The target was a thioredoxin-dependent peroxiredoxin from an Acholeplasmataceae bacterium, possibly a single domain of that protein.

Target sequence: MLKIGDKVQDFKLFDYSGNIHTLSEYLGKKIVIYFYPKDNTPGCTRQACDFRDNFHEIKRLNVVLFGISADGAKSHERFSNKFNLPFTLLSDEDNKVATYFGAYGDKKVFGKKTVGIIRSTYIIDEKGIIEQIWHPANASKNVLEVVNYLNK

Starting minibinder sequence: SLGVWASLSVAELRRFVQNALREQRADGEASDDEIADLEQMLRDVEAQAQGGKLFNPDDPDDRDRAKHYQEIFNIINQ

Predicted complex (target, then binder):
Amino acid sequence: MLKIGDKVQDFKLFDYSGNIHTLSEYLGKKIVIYFYPKDNTPGCTRQACDFRDNFHEIKRLNVVLFGISADGAKSHERFSNKFNLPFTLLSDEDNKVATYFGAYGDKKVFGKKTVGIIRSTYIIDEKGIIEQIWHPANASKNVLEVVNYLNK
Amino acid sequence: SLGVWASLSVAELRRFVQNALREQRADGEASDDEIADLEQMLRDVEAQAQGGKLFNPDDPDDRDRAKHYQEIFNIINQ
Repeated sequence: MLKIGDKVQDFKLFDYSGNIHTLSEYLGKKIVIYFYPKDNTPGCTRQACDFRDNFHEIKRLNVVLFGISADGAKSHERFSNKFNLPFTLLSDEDNKVATYFGAYGDKKVFGKKTVGIIRSTYIIDEKGIIEQIWHPANASKNVLEVVNYLNK
Repeated sequence: SLGVWASLSVAELRRFVQNALREQRADGEASDDEIADLEQMLRDVEAQAQGGKLFNPDDPDDRDRAKHYQEIFNIINQ
């Protein structure tokens, strides 16, 4: 489970167009990565649309934004097109990257124990070091928290 | 392929979701995501009751939504 101050081990994931994104190619900029449970669900849609609606500010601050879920390319493409998401969605179908971050594990859903994605948001500095974490992240509040943090 | 959405009447689905919302709100332990899921499920059930949008088994988004609703139903009825 990653903590503030940890250097993120390099990883790569595909976007829905089949392009590979490697974390190290984005060093030199701050990187916001958020993990969400599932495309096209109310909380995940709310969070994605809030990021979309604030994307101009995030881009102005020279920040790279990725959303990561275990959904495949076709699901991500439909989700992105349906809601006009201007940032990249990456597929972590085996949950290996989420597990490495600590965004996959034991949780409660409707009071029942299960295992799955824990909605979480990480800010990685220009050198690849974790500088902020929301774990868990609240779907309706987290984008404002991120934007406020980035403007400090 | 539409799961609980196809096997229960609109009235049964509506009552299930309304009861689940009442119980989860009274407990106060449900996450915002869980409440939002149930609220959206209720909106979809009520739209279907009024002749609105029906699940299209040929639409991948509708199949995914039906699967999601089935998972919610299964978890709550464990």

All structures and binding changes here came from a model's prediction of each variant's interface, and none was measured.

## Design 1

With aspartate in place of Asn19 in helix 1 and glutamate in place of Asp32 in helix 2, the binder ranked better. Position 19 made no stable target contact either way. Asp32 had hydrogen-bonded to the target's Asn138, and the longer glutamate also reached the side chain and backbone of Ser140 in the same loop. That reach may have helped, though it was not tested alone. Both mutations entered the parent sequence.

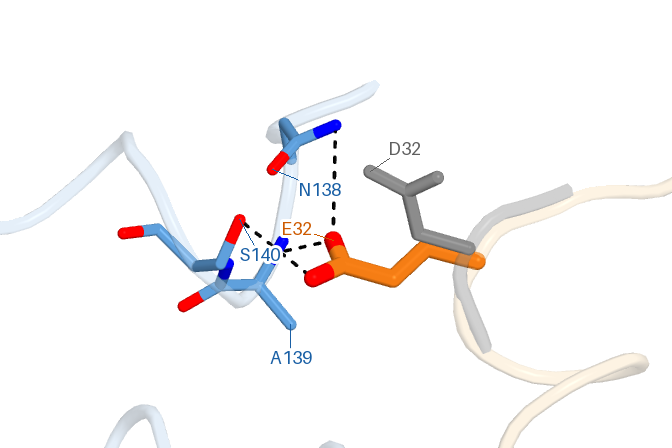
Glutamate (orange) in place of Asp32 (gray), with target residues Asn138, Ala139 and Ser140 in blue. Only one of the repeated predictions is pictured each time, with dashes for its possible hydrogen bonds; only those that persist from model to model count as bonds in the text.

## Design 2

Glutamine in place of Glu32 and glutamate in place of Ala36, both in helix 2, gave a poorer predicted binder. The neutral amide lost the hydrogen bonds to the target's Asn138 and Ser140, suggesting that this loop preferred a carboxylate, a stronger acceptor. Position 36 traded packing against the target's Pro42 for a salt bridge with Arg46. Neither mutation was kept.

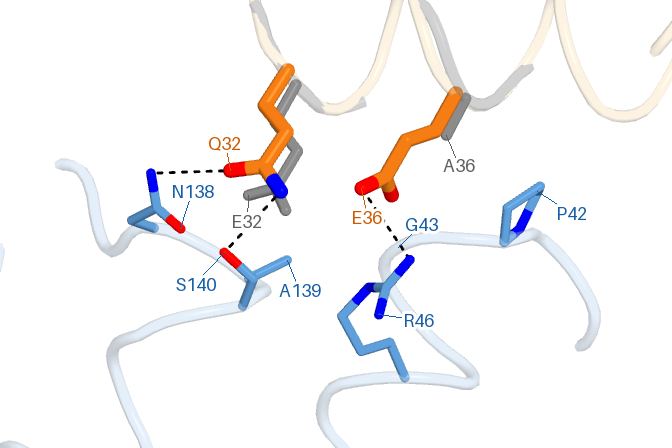
Glutamine in place of Glu32 and glutamate in place of Ala36, with target residues Pro42, Arg46, Asn138 and Ser140.

## Design 3

The modelled interface deteriorated sharply with leucine in place of Glu32 and valine in place of Ile76 in helix 3. Leucine, whose side chain cannot hydrogen-bond, only grazed the target's Asn138. Valine still met the target's Phe110, but position 76 lost its backbone hydrogen bond to Lys112. Elsewhere, the binder's His68 left the target's Lys38, while its Asp61 gained a hydrogen bond to the target's Asn40. The parent sequence stood.

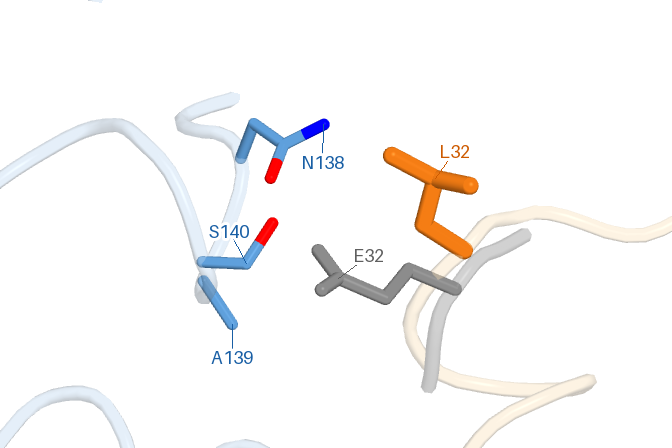
Leucine in place of Glu32, beside target residues Asn138, Ala139 and Ser140.

## Design 4

Asparagine in place of Ser7, in a loop, together with aspartate in place of Glu34, in helix 2, was computed to be favorable. Position 7 had no persistent target contact. Like the glutamate, Asp34 lay against the target's Val109 and Phe110 and hydrogen-bonded to the Phe110 backbone. The binder's Asp61 gained a hydrogen bond to the target's Asn40, but the contacts offered no clear explanation. Both mutations were carried forward.

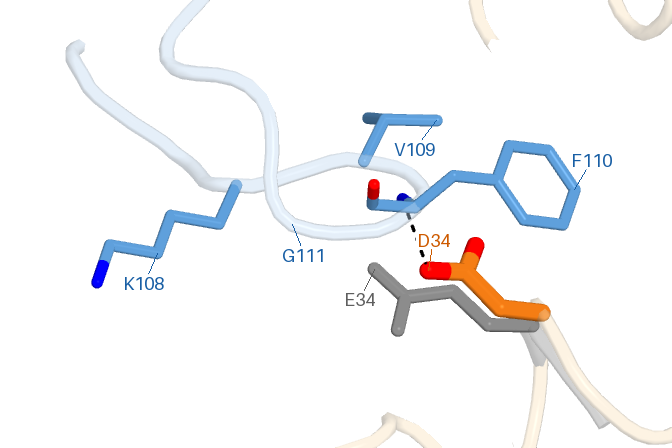
Aspartate in place of Glu34, with target residues Lys108 through Gly111.

## Design 5

Arginine in place of the loop residue Glu29 and asparagine in place of Asp34 left the ranking about the same. Position 29 lost only a marginal contact with the target's Lys108. Asn34 stayed against the target's Phe110 but gave up Val109 and the backbone hydrogen bond, and the binder's Asp61 let go of the target's Asn40. These contacts therefore seemed dispensable here. The parent sequence was retained.

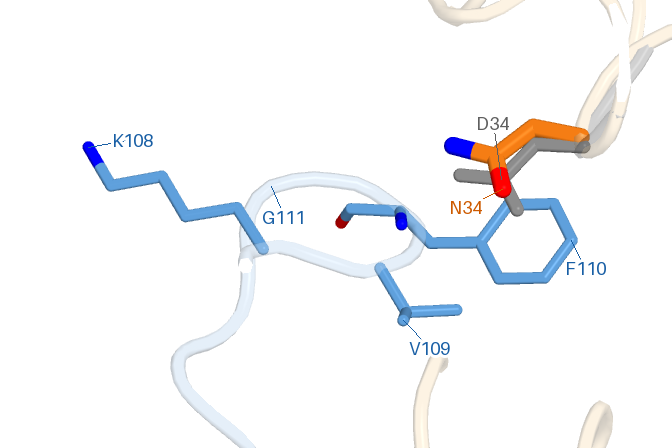
Asparagine in place of Asp34, with target residues Lys108 through Gly111.

## Design 6

In helix 3, threonine in place of Ile72 and leucine in place of Ile75 were predicted to destabilize the complex greatly. Threonine still met the target's Phe110, though it offered less nonpolar surface. Leucine kept the target's Val109 and Phe110 but lost its packing and backbone hydrogen bond with Lys112, as the binder's Gln78 also lost its bond to that lysine. Side-chain shape may have mattered for seating this helix end. Both mutations were dropped.

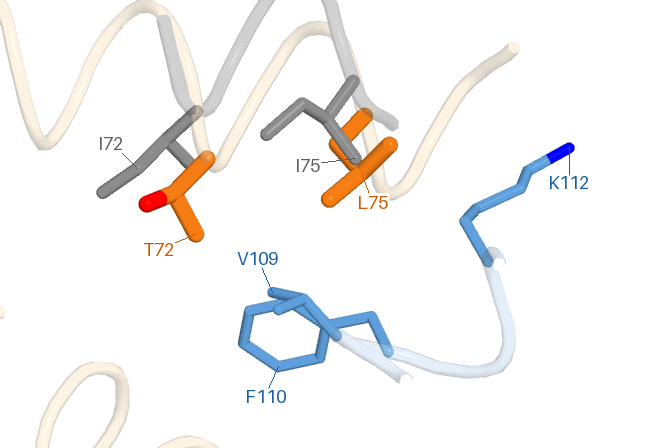
Leucine in place of Ile75 and threonine in place of Ile72, with target residues Val109, Phe110 and Lys112.

## Design 7

This design carried leucine in place of Glu32 and tyrosine in place of the C-terminal Gln78, and it ranked far worse. Leucine again forfeited the hydrogen bonds to the target's Asn138 and Ser140. Gln78 had rested against the target's Lys112 and bonded to it through its own backbone, whereas tyrosine hardly reached it. The binder's Asp61 also lost the target's Asn40. With both ends of the interface disturbed, the cause was unresolved, and the design was discarded.

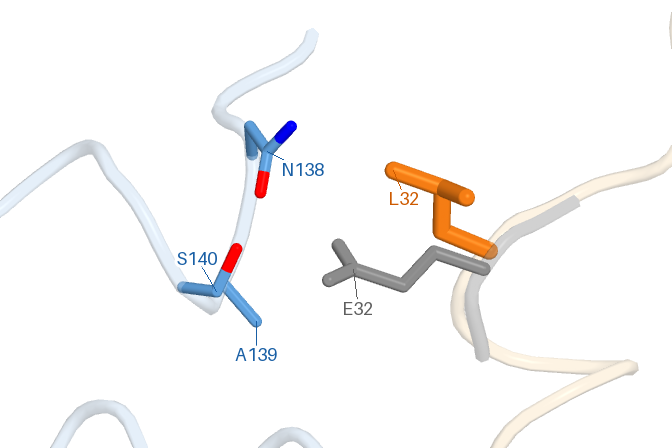
Leucine in place of Glu32, near target residues Asn138, Ala139 and Ser140.

## Design 8

A much poorer predicted binder resulted from tyrosine in place of Asp34 and threonine in place of Asp61 in helix 3. The model could not place it reliably, so its contacts were unknown. In the parent sequence, Asp34 had sat against the target's Val109 and Phe110, and Asp61 had engaged the target's Asn40 and Arg78. A bulky ring might have crowded the first site, and threonine lacked the charge for a salt bridge at the second. Neither was kept.

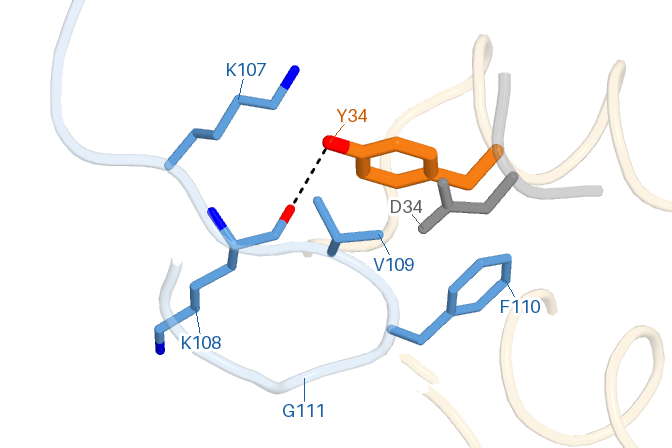
Tyrosine in place of Asp34, in an uncertain pose, with target residues Lys107 through Gly111.

## Design 9

Methionine in place of Ile72, paired with asparagine in place of Ile76, was computed to be highly unfavorable. Both new residues still touched the target's Phe110, and Asn76 added a backbone hydrogen bond to Lys112, so lost contacts did not explain the result. A flexible methionine and a polar amide may have suited the aromatic ring less well than the isoleucines. The parent sequence was unchanged.

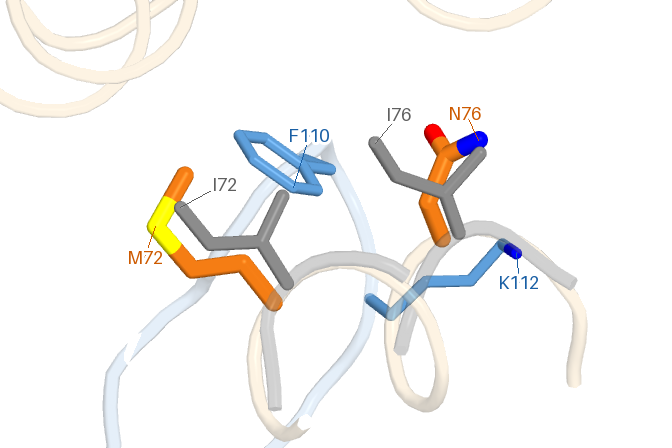
Asparagine in place of Ile76 and methionine in place of Ile72, with target residues Phe110 and Lys112.

## Design 10

With histidine in place of Gln24 in helix 1 and leucine in place of Glu32, the modelled interface deteriorated. Histidine preserved the packing against the target's Phe110. Leucine once more lost the hydrogen bonds to Asn138 and Ser140, and the binder's Asp61 lost the target's Asn40. Leu32 had now fared poorly with three different partners, which made it the likelier cause. The pair was rejected.

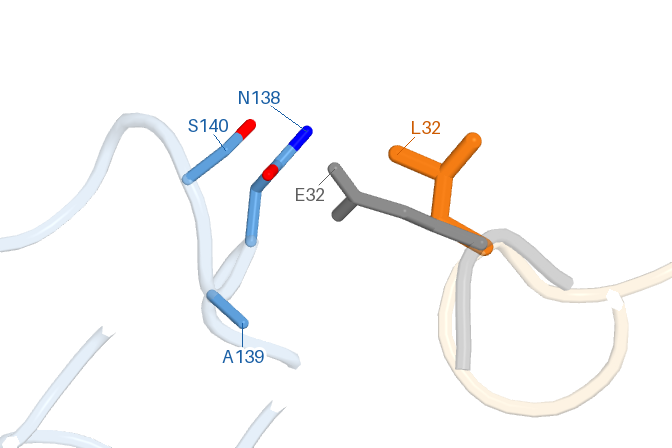
Leucine in place of Glu32, facing target residues Asn138, Ala139 and Ser140.

## Design 11

Glutamate in place of Asp61 and phenylalanine in place of Ile76 ranked worse. The longer acid kept the target's Asn40 but moved its salt bridge from Arg78 to Lys82, and the binder's Pro60 lost the arginine too. Phe76 still met the target's Phe110, while the binder's Gln78 lost its hydrogen bond to Lys112. Charge alone may not have sufficed at position 61, although the larger ring at 76 could also have been responsible. Neither mutation was adopted.

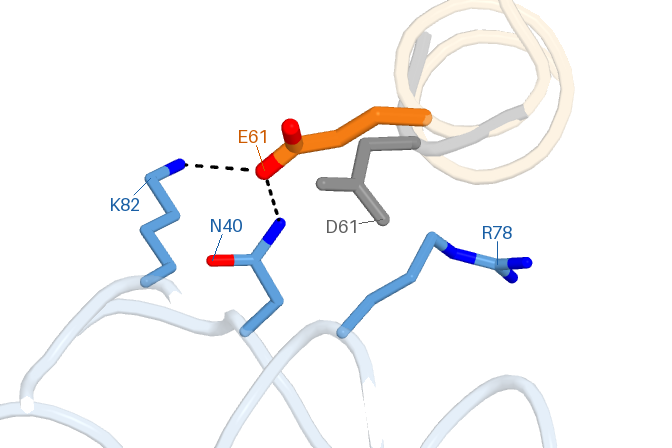
Glutamate in place of Asp61, with target residues Asn40, Arg78 and Lys82.

## Design 12

Threonine in place of Gln24 and isoleucine in place of Asp37, in helix 2, were computed to be roughly neutral. The shorter threonine largely withdrew from the target's Phe110. Isoleucine settled against the target's Pro42 and Phe110, nonpolar residues that aspartate had only brushed, while the binder's His68 lost the target's Thr41. The gains and losses may have cancelled. The parent sequence stayed.

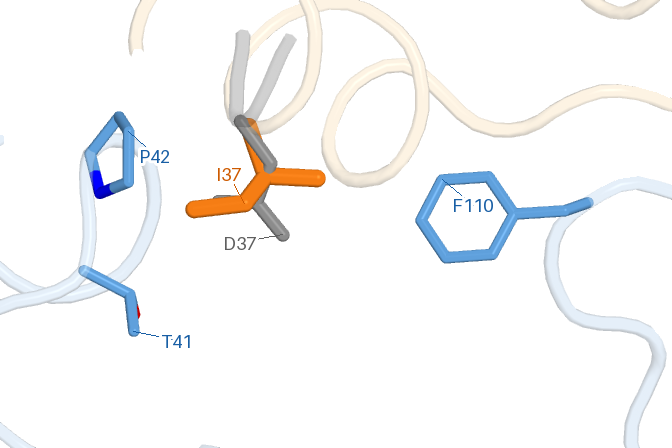
Isoleucine in place of Asp37, with target residues Thr41, Pro42 and Phe110.

## Design 13

The ranking hardly moved with phenylalanine in place of Leu2 and glutamine in place of Lys53. Both positions lay in binder loops and made no lasting target contact before or after, consistent with the lack of effect. Neither was carried forward.

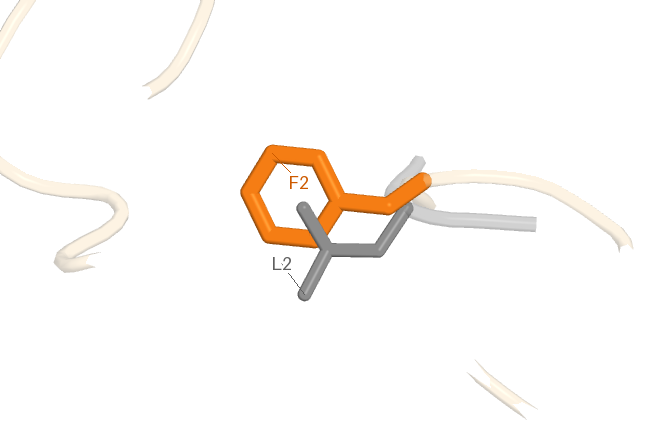
Phenylalanine in place of Leu2, with no target residue close enough to be drawn.

## Design 14

Isoleucine in place of Leu38, in helix 2, and asparagine in place of Asp61 made a far poorer predicted binder. Position 38 still lay against the target's Phe110. Asparagine lost the target's Asn40 and reduced the Arg78 salt bridge to a hydrogen bond. Since it is nearly the size of aspartate, this pointed to the missing charge, though isoleucine's branching could have contributed. The design was set aside.

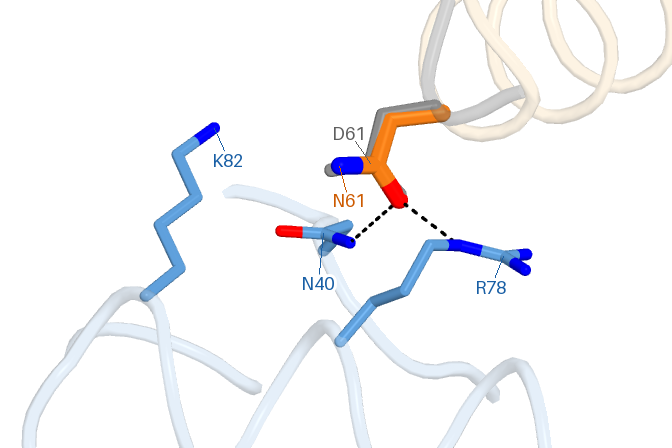
Asparagine in place of Asp61, with target residues Asn40, Arg78 and Lys82.

## Design 15

Lysine in place of His68, in helix 3, and tryptophan in place of Gln78 were predicted to destabilize the complex strongly. Lys68 kept the target's Thr41 but lost the target's Lys38, perhaps partly through charge repulsion. Like tyrosine earlier, tryptophan scarcely touched the target's Lys112 and lacked the hydrogen bond to it. A new bond from the binder's Glu32 to the target's Ala139 backbone did not compensate. Both mutations were dropped.

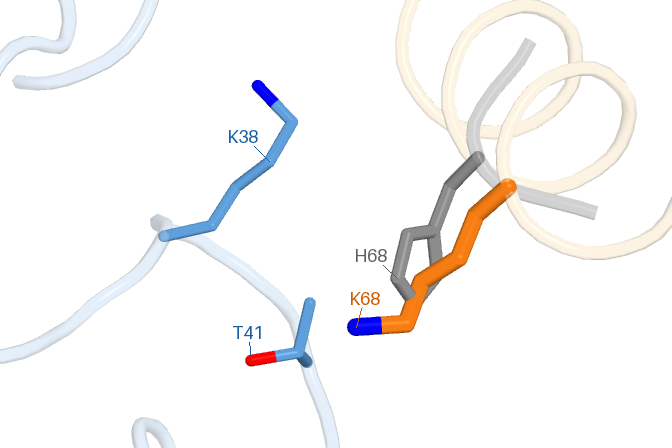
Lysine in place of His68, with target residues Lys38 and Thr41.

## Design 16

Aspartate in place of Glu32, with tyrosine in place of Phe73 in helix 3, ranked about level with the parent sequence. Position 73 had no stable target contact either way. Asp32 kept the hydrogen bond to the target's Asn138 but lost Ser140. This suggested that the carboxylate mattered more than its reach, and it weakened the explanation offered for design 1. Glu32 and Phe73 were retained.

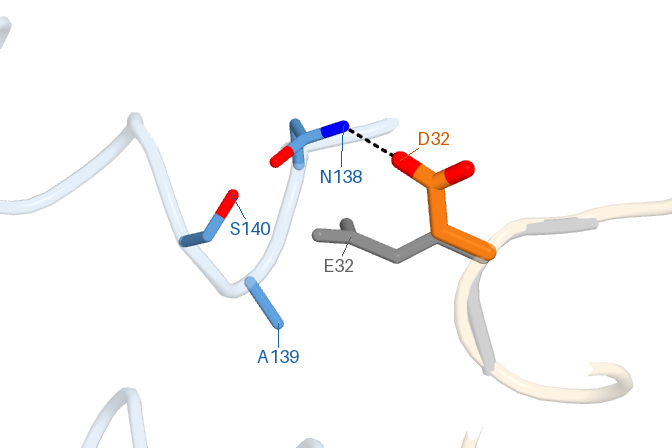
Aspartate in place of Glu32, with target residues Asn138, Ala139 and Ser140.

## Design 17

The modelled interface improved with alanine in place of Leu38 and methionine in place of the loop residue Leu54. Alanine still met the target's Phe110, and position 54 made no regular target contact. The binder's Gln78 lost its hydrogen bond to the target's Lys112, showing that this bond was not required. A smaller side chain at 38 may have left the ring more room, but the contacts did not establish this. Both mutations joined the parent sequence.

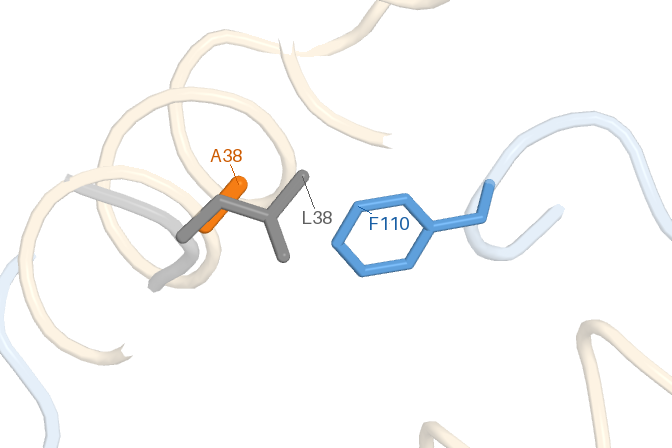
Alanine in place of Leu38, beside the target's Phe110.

## Design 18

Histidine in place of Asp61 and glutamine in place of His68 ranked much worse. His61 lay against the target's Arg78 and Lys82 but lacked the salt bridge and the hydrogen bond to Asn40. Gln68, like lysine before it, kept the target's Thr41 and lost the target's Lys38, suggesting that the histidine ring had spanned them better. The binder's Asp37 gained packing against the target's Phe110, without offsetting the losses. The parent sequence was kept.

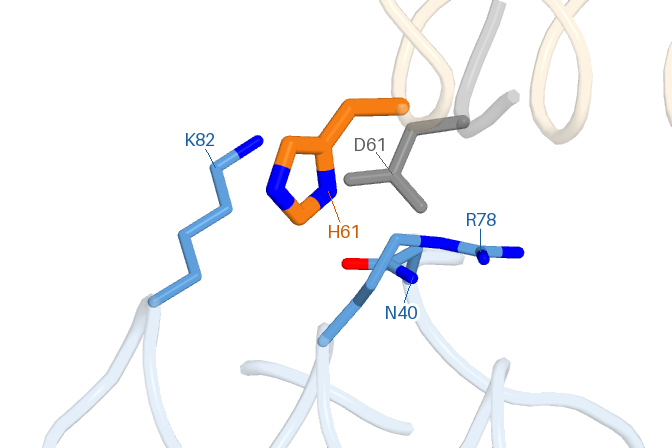
Histidine in place of Asp61, with target residues Asn40, Arg78 and Lys82.

## What the predictions favored

Design 17 was the best overall, ranking far better than the start, with a confidently predicted interface. It carried Asn7, Asp19, Glu32, Asp34, Ala38 and Met54.

Its sequence: SLGVWANLSVAELRRFVQDALREQRADGEASEDDIADAEQMLRDVEAQAQGGKMFNPDDPDDRDRAKHYQEIFNIINQ

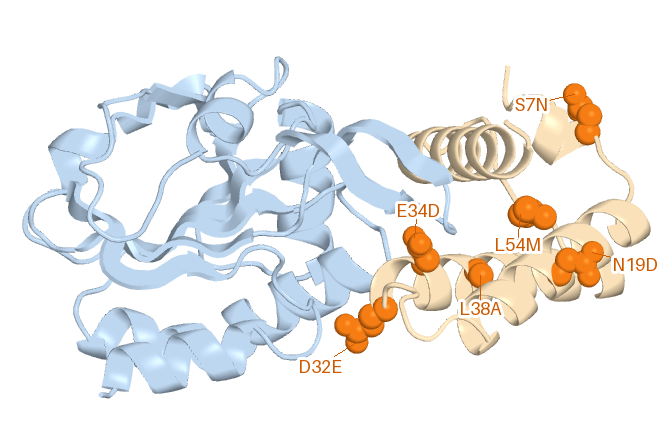
The final complex, with the target in pale blue, the binder in pale orange and side chains that differ from the start as orange spheres.

Because mutations came in pairs, preferences at single positions remained inferences. The predictions favored enclosing the target's Phe110 with all three binder helices, through Ala20, Gln24, Asp34, Ala38, Ile72 and Ile76, with Ile75 against the target's Val109 and Lys112. They favored isoleucine at 72, 75 and 76, where every replacement appeared in a poorer design. Alanine sufficed at 38, and 34 accepted an acid or a small amide.

Around this nonpolar center, the predictions favored acids: glutamate or aspartate at 32 for the target's Asn138 loop, and specifically aspartate at 61 for the target's Arg78. The binder's Asp33 and Asp64 formed salt bridges with the target's Arg119 and Arg78, respectively, but were never varied. Histidine was preferred at 68, against the target's Lys38 and Thr41. The choices to avoid, as modelled, were neutral residues at 32 or 61, a longer acid at 61, and large aromatic side chains at binder positions 34, 76 or 78.